Antibody Fv design against an ExsA-like regulatory domain

The site posed a problem of mixed chemistry: hydrophobic and aromatic side chains needed cover, while nearby charges and exposed backbone needed polar partners or water. The target was an ExsA-like N-terminal regulatory domain-containing protein from Pseudomonadota, possibly just one domain of it. All structures and outcomes were computed, and none was checked by experiment.

Target sequence: MAMTLEVLPAALYSMRNVKPVLADDGSSILHKTLETNLENKAIYIATPLIVYIKQGKQIIRDYDRVANVVDENHLIFLSKGVYTVSDYVTGSDIFEAVLLFFDDKLIAK

Starting Fv: VH: EVQLQQSGPELVKPGASVKISCKASGYDITDFNMNWMKQSPEKSLEWIGEIDIGDGETTDNQKFKAKATLTVDKSSSTAYMQLKSLTSEDSAVYYCARWLWVYWGQGTSVTVSS VL: DIVLTQSPASLAVSLGQRATISCRASESALKKDSIVIQWYQQKPGQPPKVLIYANDKPKSGVPARFSGSGSGTDFSLNIHPVEEDDIAMYFCQQITQPPPTFGGGTKLEIK

Backbone model:
């Protein structure tokens, strides 16, 4: 039985297209690459996340379908929640992003 | 605006089959999976299964695997659920809902009576 | 399968008071932080409507008097202050671990 809602960051650690860059007890930096588009993937973000798009484009839709477009060389902050994500390969041959996950306690102040 | 329009009520005899439709509008049906739920008067909602509209693959609740068959017609933007070998326990309201359950059809009442 | 147990099954609350509905998930020992709950309101003759997603996030347009909380295996829907329009059935759903499952429902009435 296939599960289509992936829990991040945990699900990313087992993916071949995702490489850890740095990790400690509550934070991690991951590097993601894709050679083909990923469309309308549902995810649950369990830890706050900054996404920086190095190549390509990402469309992130809130649970209720408000879309945010993140172009190359831009970033977005995502709180814990459910999102639909599309990653697009644009003028380059790959989609490339850096994902920075934080512990909730670091942000709560 | 996303809308899911289901076929009308069904009154059928035990042993018959019924095919419920769910026509999608306001989005490309191939972009999202379609879920099917059963709600009987004395039970909560139960998930029947999910169909990937793009490739036709299904993920079925084991409980309903022999009862329900999910299909799609991309050209008409319509998902279908066929229920077979109906009994009184199949009398319920059946819903389609798009992935993440944000949008639901209006429901289709199925009544099985002798 | 994850079993969701809602309590109470029926709740009568005076206007302006707080209603609290509990949803408790089985399978607590396996993956506590992976359970994602959605809360629904259903009025007679209508499909369920999402109130709360991702455990505690209100859906767009949902009044602030509805709030969700909890983590692990214990989740709650709070309604404060209760208004007459809130008379309905309420369901929780987990959407992370197949098959998706629903709670048994809670009927809210005004006393």
């Amino acid at each position: 039985m296939a599960m289509t809602l992936e829990v991040l960051p945990a699900a990313l650690y087992s993916m071949r297209n995702v490489k850890p860059v740095l990790a400690d007890d509550g934070s991690s930096i991951l590097h993601k690459t894709l050679e083909t588009n990923l469309e309308n993937k549902a995810i649950y973000i369990a830890t706050p996340l900054i996404v920086y798009i190095k190549q390509g484009k990402q469309i992130i839709r809130d649970y209720d379908r408000v879309a945010n477009v993140v172009d190359e060389n831009h970033l977005i902050f995502l709180s814990k929640g459910v999102y639909t994500v599309s990653d697009y390969v644009t003028g380059s041959d790959i989609f490339e992003a850096v994902l920075l996950f934080f512990d909730d306690k670091l942000i709560a102040k | 605006e996303v809308q899911l329009q289901q076929s009308g009520p069904e009154l059928v005899k035990p042993g018959a089959s019924v095919k419920i439709s769910c026509k999608a509008s306001g989005y490309d049906i191939t972009d999202f999976n379609m879920n099917w739920m059963k709600q009987s008067p004395e039970k909560s909602l139960e998930w029947i299964g999910e169909i990937d509209i793009g490739d036709g693959e299904t993920t079925d609740n084991q409980k309903f695997k022999a009862k329900a068959t999910l299909t799609v017609d991309k050209s008409s933007s319509t998902a279908y659920m066929q229920l077979k070998s109906l009994t009184s326990e199949d009398s319920a309201v059946y819903y389609c809902a798009r992935w993440l359950w944000v949008y639901w059809g209006q429901g289709t009442s199925v009544t099985v009576s002798s | 399968d994850i079993v969701l147990t809602q309590s109470p099954a029926s709740l009568a609350v005076s206007l302006g008071q707080r209603a609290t509905i509990s949803c408790r998930a089985s399978e607590s020992a396996l993956k506590k932080d992976s359970i994602v709950i959605q809360w629904y309101q259903q009025k007679p003759g209508q499909p369920p409507k999402v109130l709360i997603y991702a455990n505690d996030k209100p859906k767009s347009g949902v009044p602030a008097r509805f709030s969700g909380s909890g983590s692990g295996t214990d989740f709650s829907l709070n309604i404060h202050p209760v208004e007459e329009d809130d008379i309905a059935m309420y369901f929780c759903q987990q959407i992370t671990q197949p098959p998706p499952t629903f709670g048994g429902g809670t009927k809210l009435e005004i006393k």

Numbering runs sequentially along each chain. Binder residues are marked HC (heavy chain) or LC (light chain), and unmarked residues belong to the target. Each candidate was built from and compared with the template, the best design so far.

1. HC L100F with LC A54F ranked worse. In the template, HC Leu100 of CDR-H3 lay against Tyr63 and Val82, and LC Ala54 of CDR-L2 against Tyr44. The candidate could not be placed reliably on the target. Two added rings may have crowded this hydrophobic patch, though neither was tested alone.

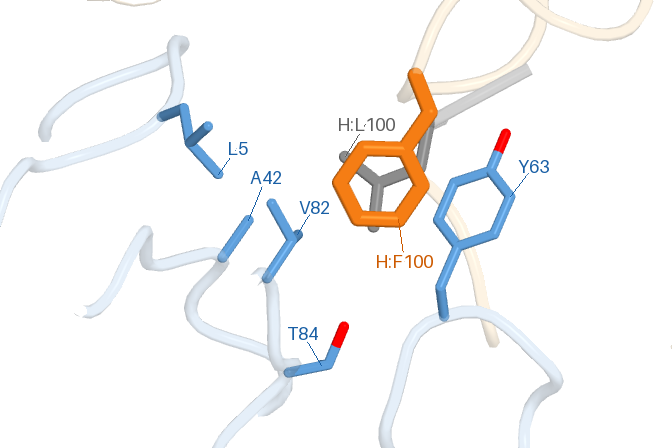
HC L100F with target Leu5, Ala42, Tyr63, Val82 and Thr84; close-ups show the old side chain in gray, the new in orange and target residues in blue. The close-ups each come from a single predicted structure, whose polar contacts are dashed; the text counts only contacts that most of the models share.

2. LC P98Q left the ranking about level. The CDR-L3 proline had rested on Met3, whereas glutamine only grazed Thr4. That proline contact appeared dispensable, but the template was kept.

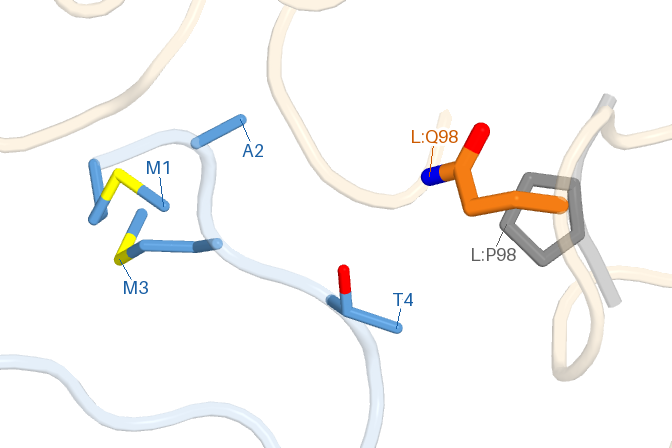
LC P98Q beside target Met1, Ala2, Met3 and Thr4.

3. HC Y103R with LC D33H was predicted to be harmless. Neither residue at HC 103 in CDR-H3 held a steady contact, and histidine in CDR-L1 lost the aspartate's faint touch on Tyr44. HC Thr59 newly met Ala2. Both substituted positions seemed peripheral, and neither change was retained.

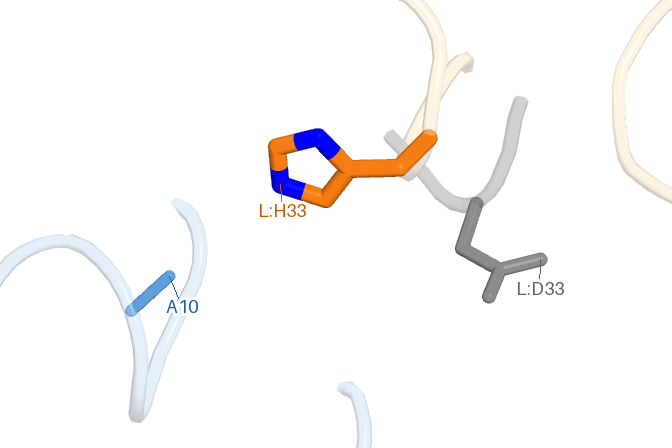
LC D33H with target Ala10.

4. The candidate carrying HC V102G and LC Q38R ranked worse. Both original residues had engaged Tyr63, HC Val102 of CDR-H3 through packing and LC Gln38 of CDR-L1 through a hydrogen bond. No dependable pose emerged. Removing one side chain and enlarging and charging the other plausibly disrupted the tyrosine's surroundings.

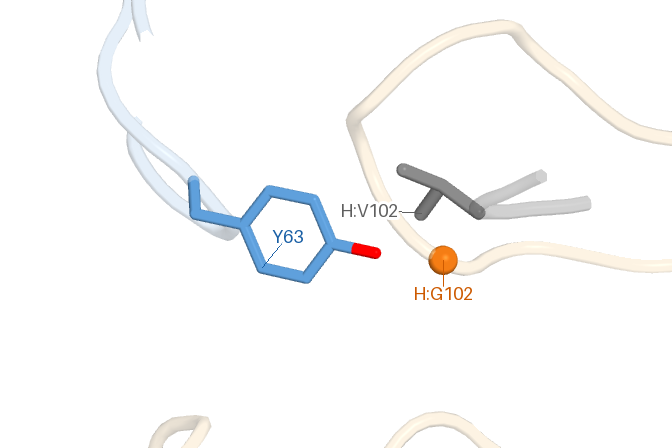
HC V102G beside target Tyr63.

5. With HC D31E, the modelled interface improved. This CDR-H1 residue exchanged a backbone hydrogen bond to Asn40 for a salt bridge with Arg61, while LC Lys57 lost its bond to the Lys80 backbone. The extra methylene probably brought the carboxylate within reach of the arginine. This became the template.

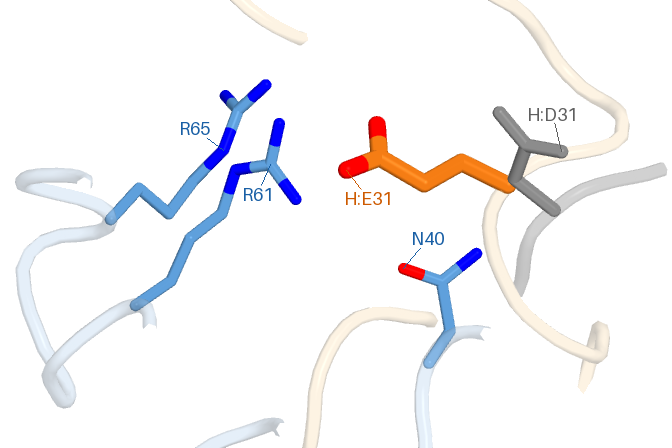
HC D31E with target Asn40, Arg61 and Arg65.

6. LC S60I made little difference to the ranking. In CDR-L2, a hydrogen bond to Asp64 gave way to nonpolar contact with it. HC Tyr103 gained a bond to Arg65, while HC Trp47, LC Pro98 and LC Pro100 lost Met3. Gains and losses may have cancelled, and serine stayed.

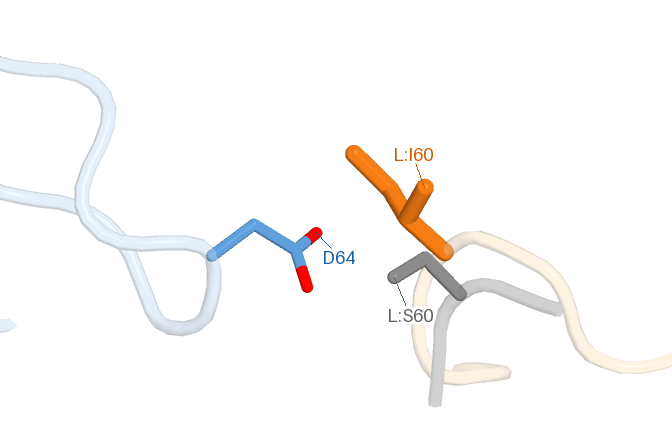
LC S60I beside target Asp64.

7. Together, HC W99S and LC I95Q ranked better. HC Trp99 in CDR-H3 had covered Thr4 and Ala42 at the start but had no steady contact in this template, nor did serine. In CDR-L3, glutamine preserved isoleucine's packing and backbone pairing with Leu5. LC Lys59 reached Asp64, while LC Gln38, LC Ser60 and LC Pro100 lost contacts with Tyr63, Asp64 and Met3, respectively. These shifts did not clearly explain the gain. Both substitutions were carried forward.

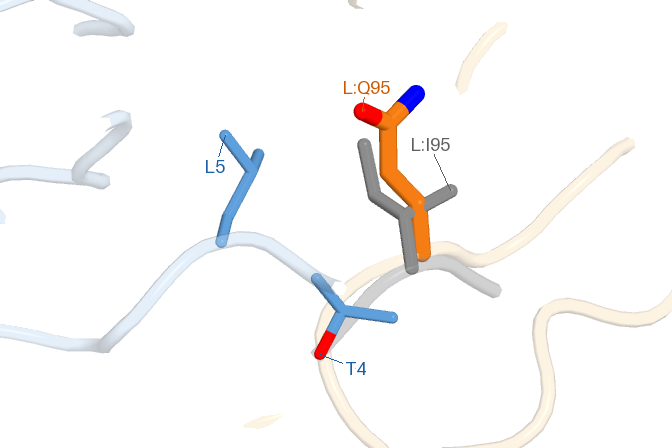
LC I95Q with target Thr4 and Leu5.

8. LC P99T neither raised nor lowered the ranking appreciably. Proline and threonine alike lacked a steady target contact at this CDR-L3 position, which probably explained the tolerance. The template stood.

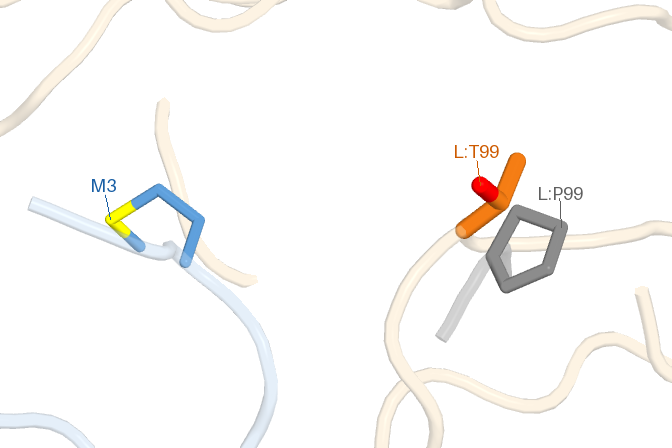
LC P99T with target Met3.

9. HC V102D was predicted to be helpful. Valine had touched Tyr63 and Asp64, and aspartate kept only Tyr63. HC Glu31 gained contact with Asn40 and a salt bridge to Arg65, HC Phe32 moved from Arg61 to Arg65, and LC Lys59 lost its packing against Asp64. The new carboxylate formed no salt bridge itself, so the benefit may have come indirectly, through CDR-H1 settling against Arg65. The substitution joined the template.

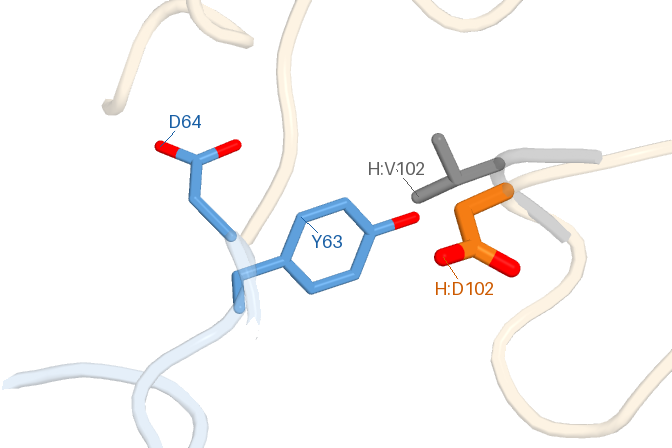
HC V102D with target Tyr63 and Asp64.

10. LC A54I with LC T96V ranked far worse. Isoleucine extended alanine's Tyr44 contact to Lys80, Gly81 and Val82. In CDR-L3, valine kept threonine's contact with Val7 but lost Leu5. LC Asp33 reached Val7, and the salt bridge from LC Lys59 to Asp64 disappeared. A branched side chain at LC 54 may have wedged against the target strands, showing that wider contact need not mean better fit.

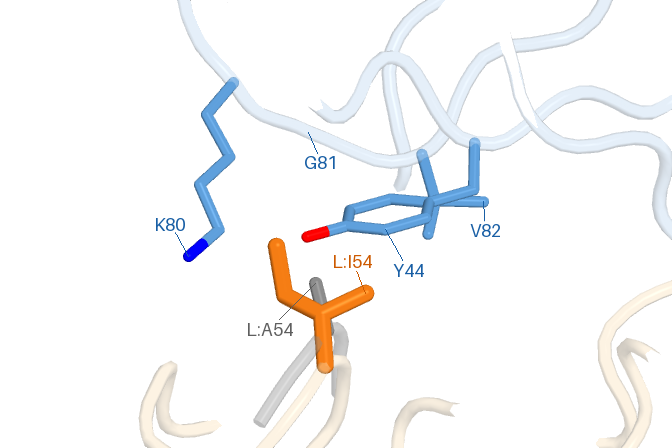
LC A54I with target Tyr44, Lys80, Gly81 and Val82.

11. The ranking held steady with HC T30S. Both side chains merely brushed Asn40 from CDR-H1, so threonine's methyl group apparently contributed little. The template was unchanged.

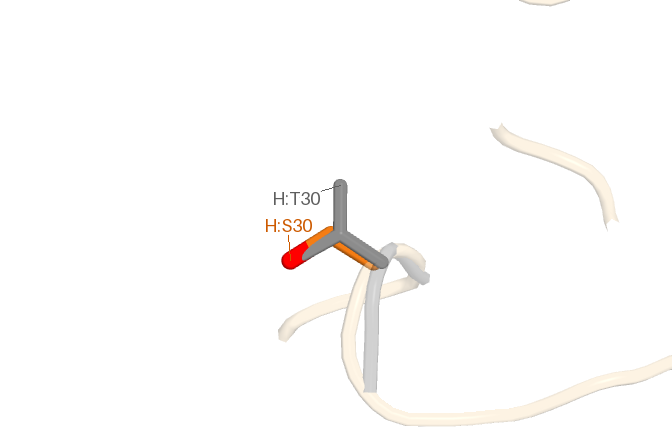
HC T30S, with no target residue close enough to draw.

12. LC S60P was predicted to be harmful. Proline replaced the hydrogen bond to Asp64 with packing, and the neighboring LC Lys59 lost its salt bridge to that residue. Isoleucine had given up the same hydrogen bond harmlessly on an earlier template, so proline's backbone constraint was the likelier cause.

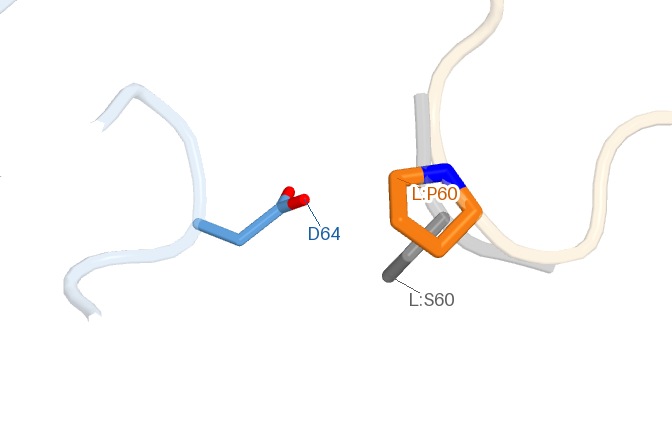
LC S60P beside target Asp64.

13. HC F32D with HC N33H ranked about the same. In CDR-H1, aspartate turned phenylalanine's packing against Arg65 into a salt bridge, and histidine rested on Met3, where asparagine had only skimmed Met1 and Met3. HC Arg98, HC Ser99 and HC Asp102 also engaged Arg65, but HC Glu31 lost both Arg65 and Asn40. The arginine seemed to trade partners without net benefit, and the pair was not kept.

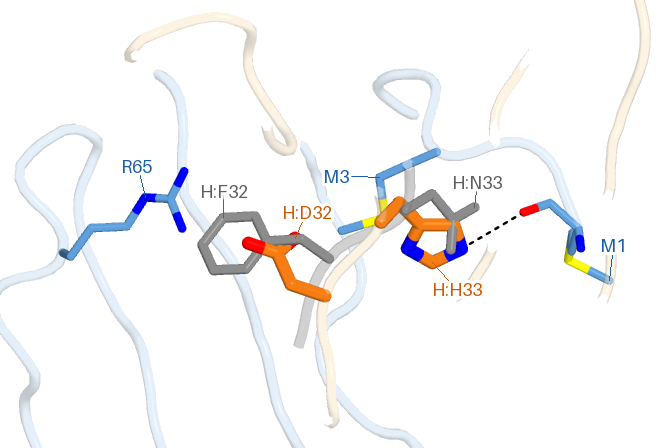
HC N33H and HC F32D with target Met1, Met3 and Arg65.

14. With HC E50I and LC Y53K, the modelled interface deteriorated sharply. HC Glu50 in CDR-H2 had contacted Ala2 and Met3 and hydrogen-bonded to the Met3 backbone, while framework LC Tyr53 had covered Tyr63 and Val82. The candidate's placement was uncertain. Isoleucine could not supply that bond and lysine put charge at a hydrophobic patch, so either might have been responsible.

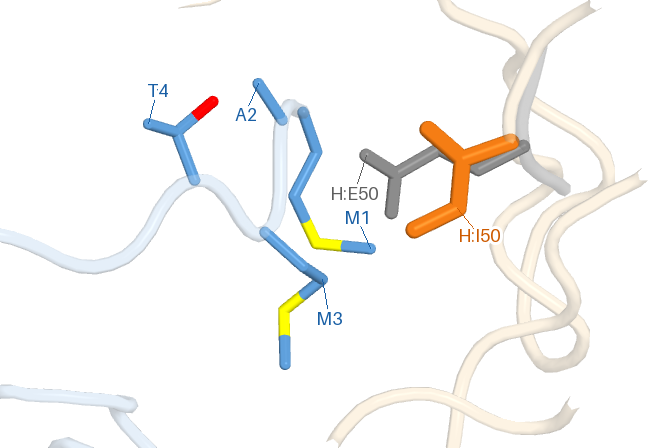
HC E50I, overlaid on the earlier design's pose, with target Met1, Ala2, Met3 and Thr4.

15. HC D102N with LC S60N ranked much worse. HC Asn102 kept the Tyr63 contact and added hydrogen bonds to its backbone and to Asp64, whereas LC Asn60 lost serine's bond to Asp64. HC Glu31 lost Asn40 and Arg65, and HC Phe32 also left Arg65. This undid the contacts gained in candidate 9, suggesting that the charge at HC 102 mattered, although the LC substitution could have contributed.

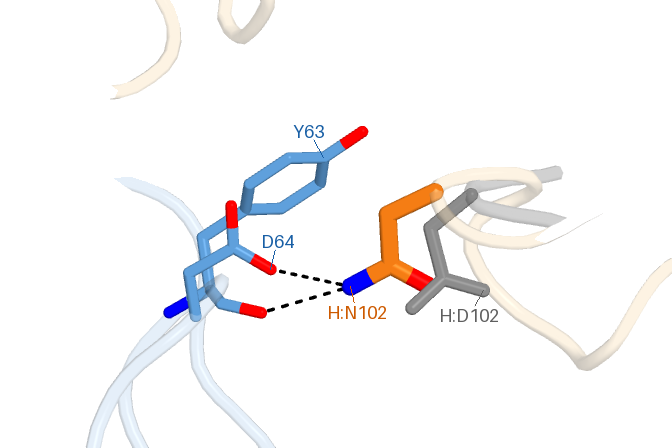
HC D102N with target Tyr63 and Asp64.

16. HC L100Y with LC Y53F was predicted to be very harmful. HC Tyr100 kept leucine's contacts with Leu5, Tyr63 and Val82 and its backbone bond to Tyr63, adding Ala42 and a hydrogen bond to Thr84. LC Phe53 still covered Tyr63 and Val82, and HC Asn33 bonded to the Met1 backbone. The contacts did not explain the decline, though both candidates with a ring at HC 100 had fared poorly.

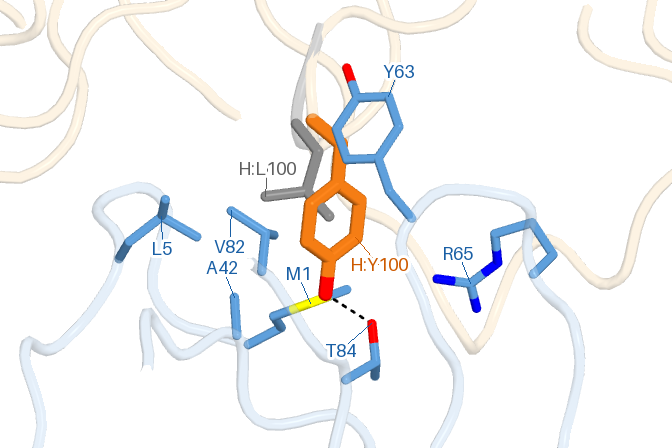
HC L100Y with target Met1, Leu5, Ala42, Tyr63, Arg65, Val82 and Thr84.

17. HC W101F with LC T96V ranked better. In CDR-H3, tryptophan had scarcely reached Tyr63, whereas phenylalanine lay against Met3. LC Val96 again kept Val7 and lost Leu5. HC Glu31 and HC Asn33 formed backbone pairings with Met1, and HC Phe32 contacted it. The smaller ring may have let the target's N-terminus settle in, though its effect was not isolated. Both were adopted, and valine's presence here pointed further to LC A54I as the trouble in candidate 10.

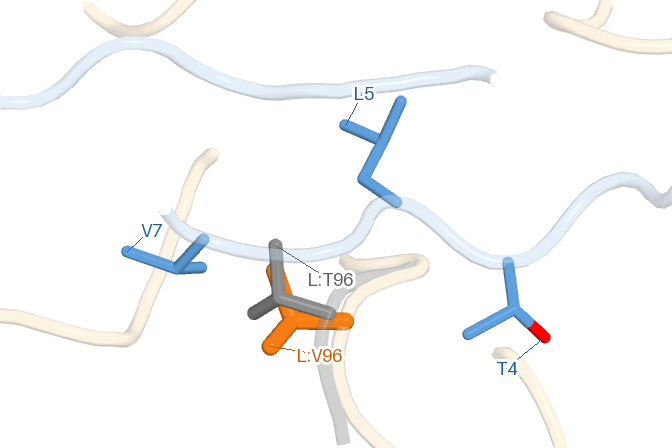
LC T96V with target Thr4, Leu5 and Val7.

Candidate 17 was the best overall and ranked far better than the start, with a confidently predicted interface. It carried HC D31E, W99S, W101F and V102D, plus LC I95Q and T96V.

Final Fv: VH: EVQLQQSGPELVKPGASVKISCKASGYDITEFNMNWMKQSPEKSLEWIGEIDIGDGETTDNQKFKAKATLTVDKSSSTAYMQLKSLTSEDSAVYYCARSLFDYWGQGTSVTVSS VL: DIVLTQSPASLAVSLGQRATISCRASESALKKDSIVIQWYQQKPGQPPKVLIYANDKPKSGVPARFSGSGSGTDFSLNIHPVEEDDIAMYFCQQQVQPPPTFGGGTKLEIK

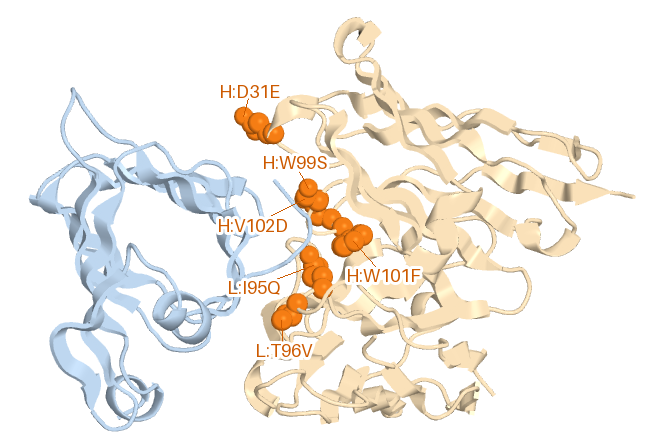
The final complex, with the target in pale blue, the binder in pale orange and side chains differing from the start as orange spheres.

The predictions favored a binder that gripped the target's N-terminal segment. HC Glu31, HC Asn33 and HC Ser99 bonded to the Met1 backbone, HC Glu50 and LC Gln95 to that of Met3, and LC Gln95 to that of Leu5. HC Trp47, HC Phe101 and the CDR-L3 prolines at LC 98 and 100 surrounded the Met3 side chain, while LC Val96 covered Val7.

Around Tyr63, Val82 and Tyr44, the predictions favored leucine at HC 100, tyrosine at LC 53, a hydrogen-bonding glutamine at LC 38 and a small residue at LC 54. At the charged edge, they favored acids at HC 31 and HC 102, with LC Lys59 opposite Asp64. They disfavored proline at LC 60 and, on evidence from paired substitutions only, added bulk at HC 100 or LC 54, positive charge beside Tyr63, and loss of the acids at HC 50 or HC 102.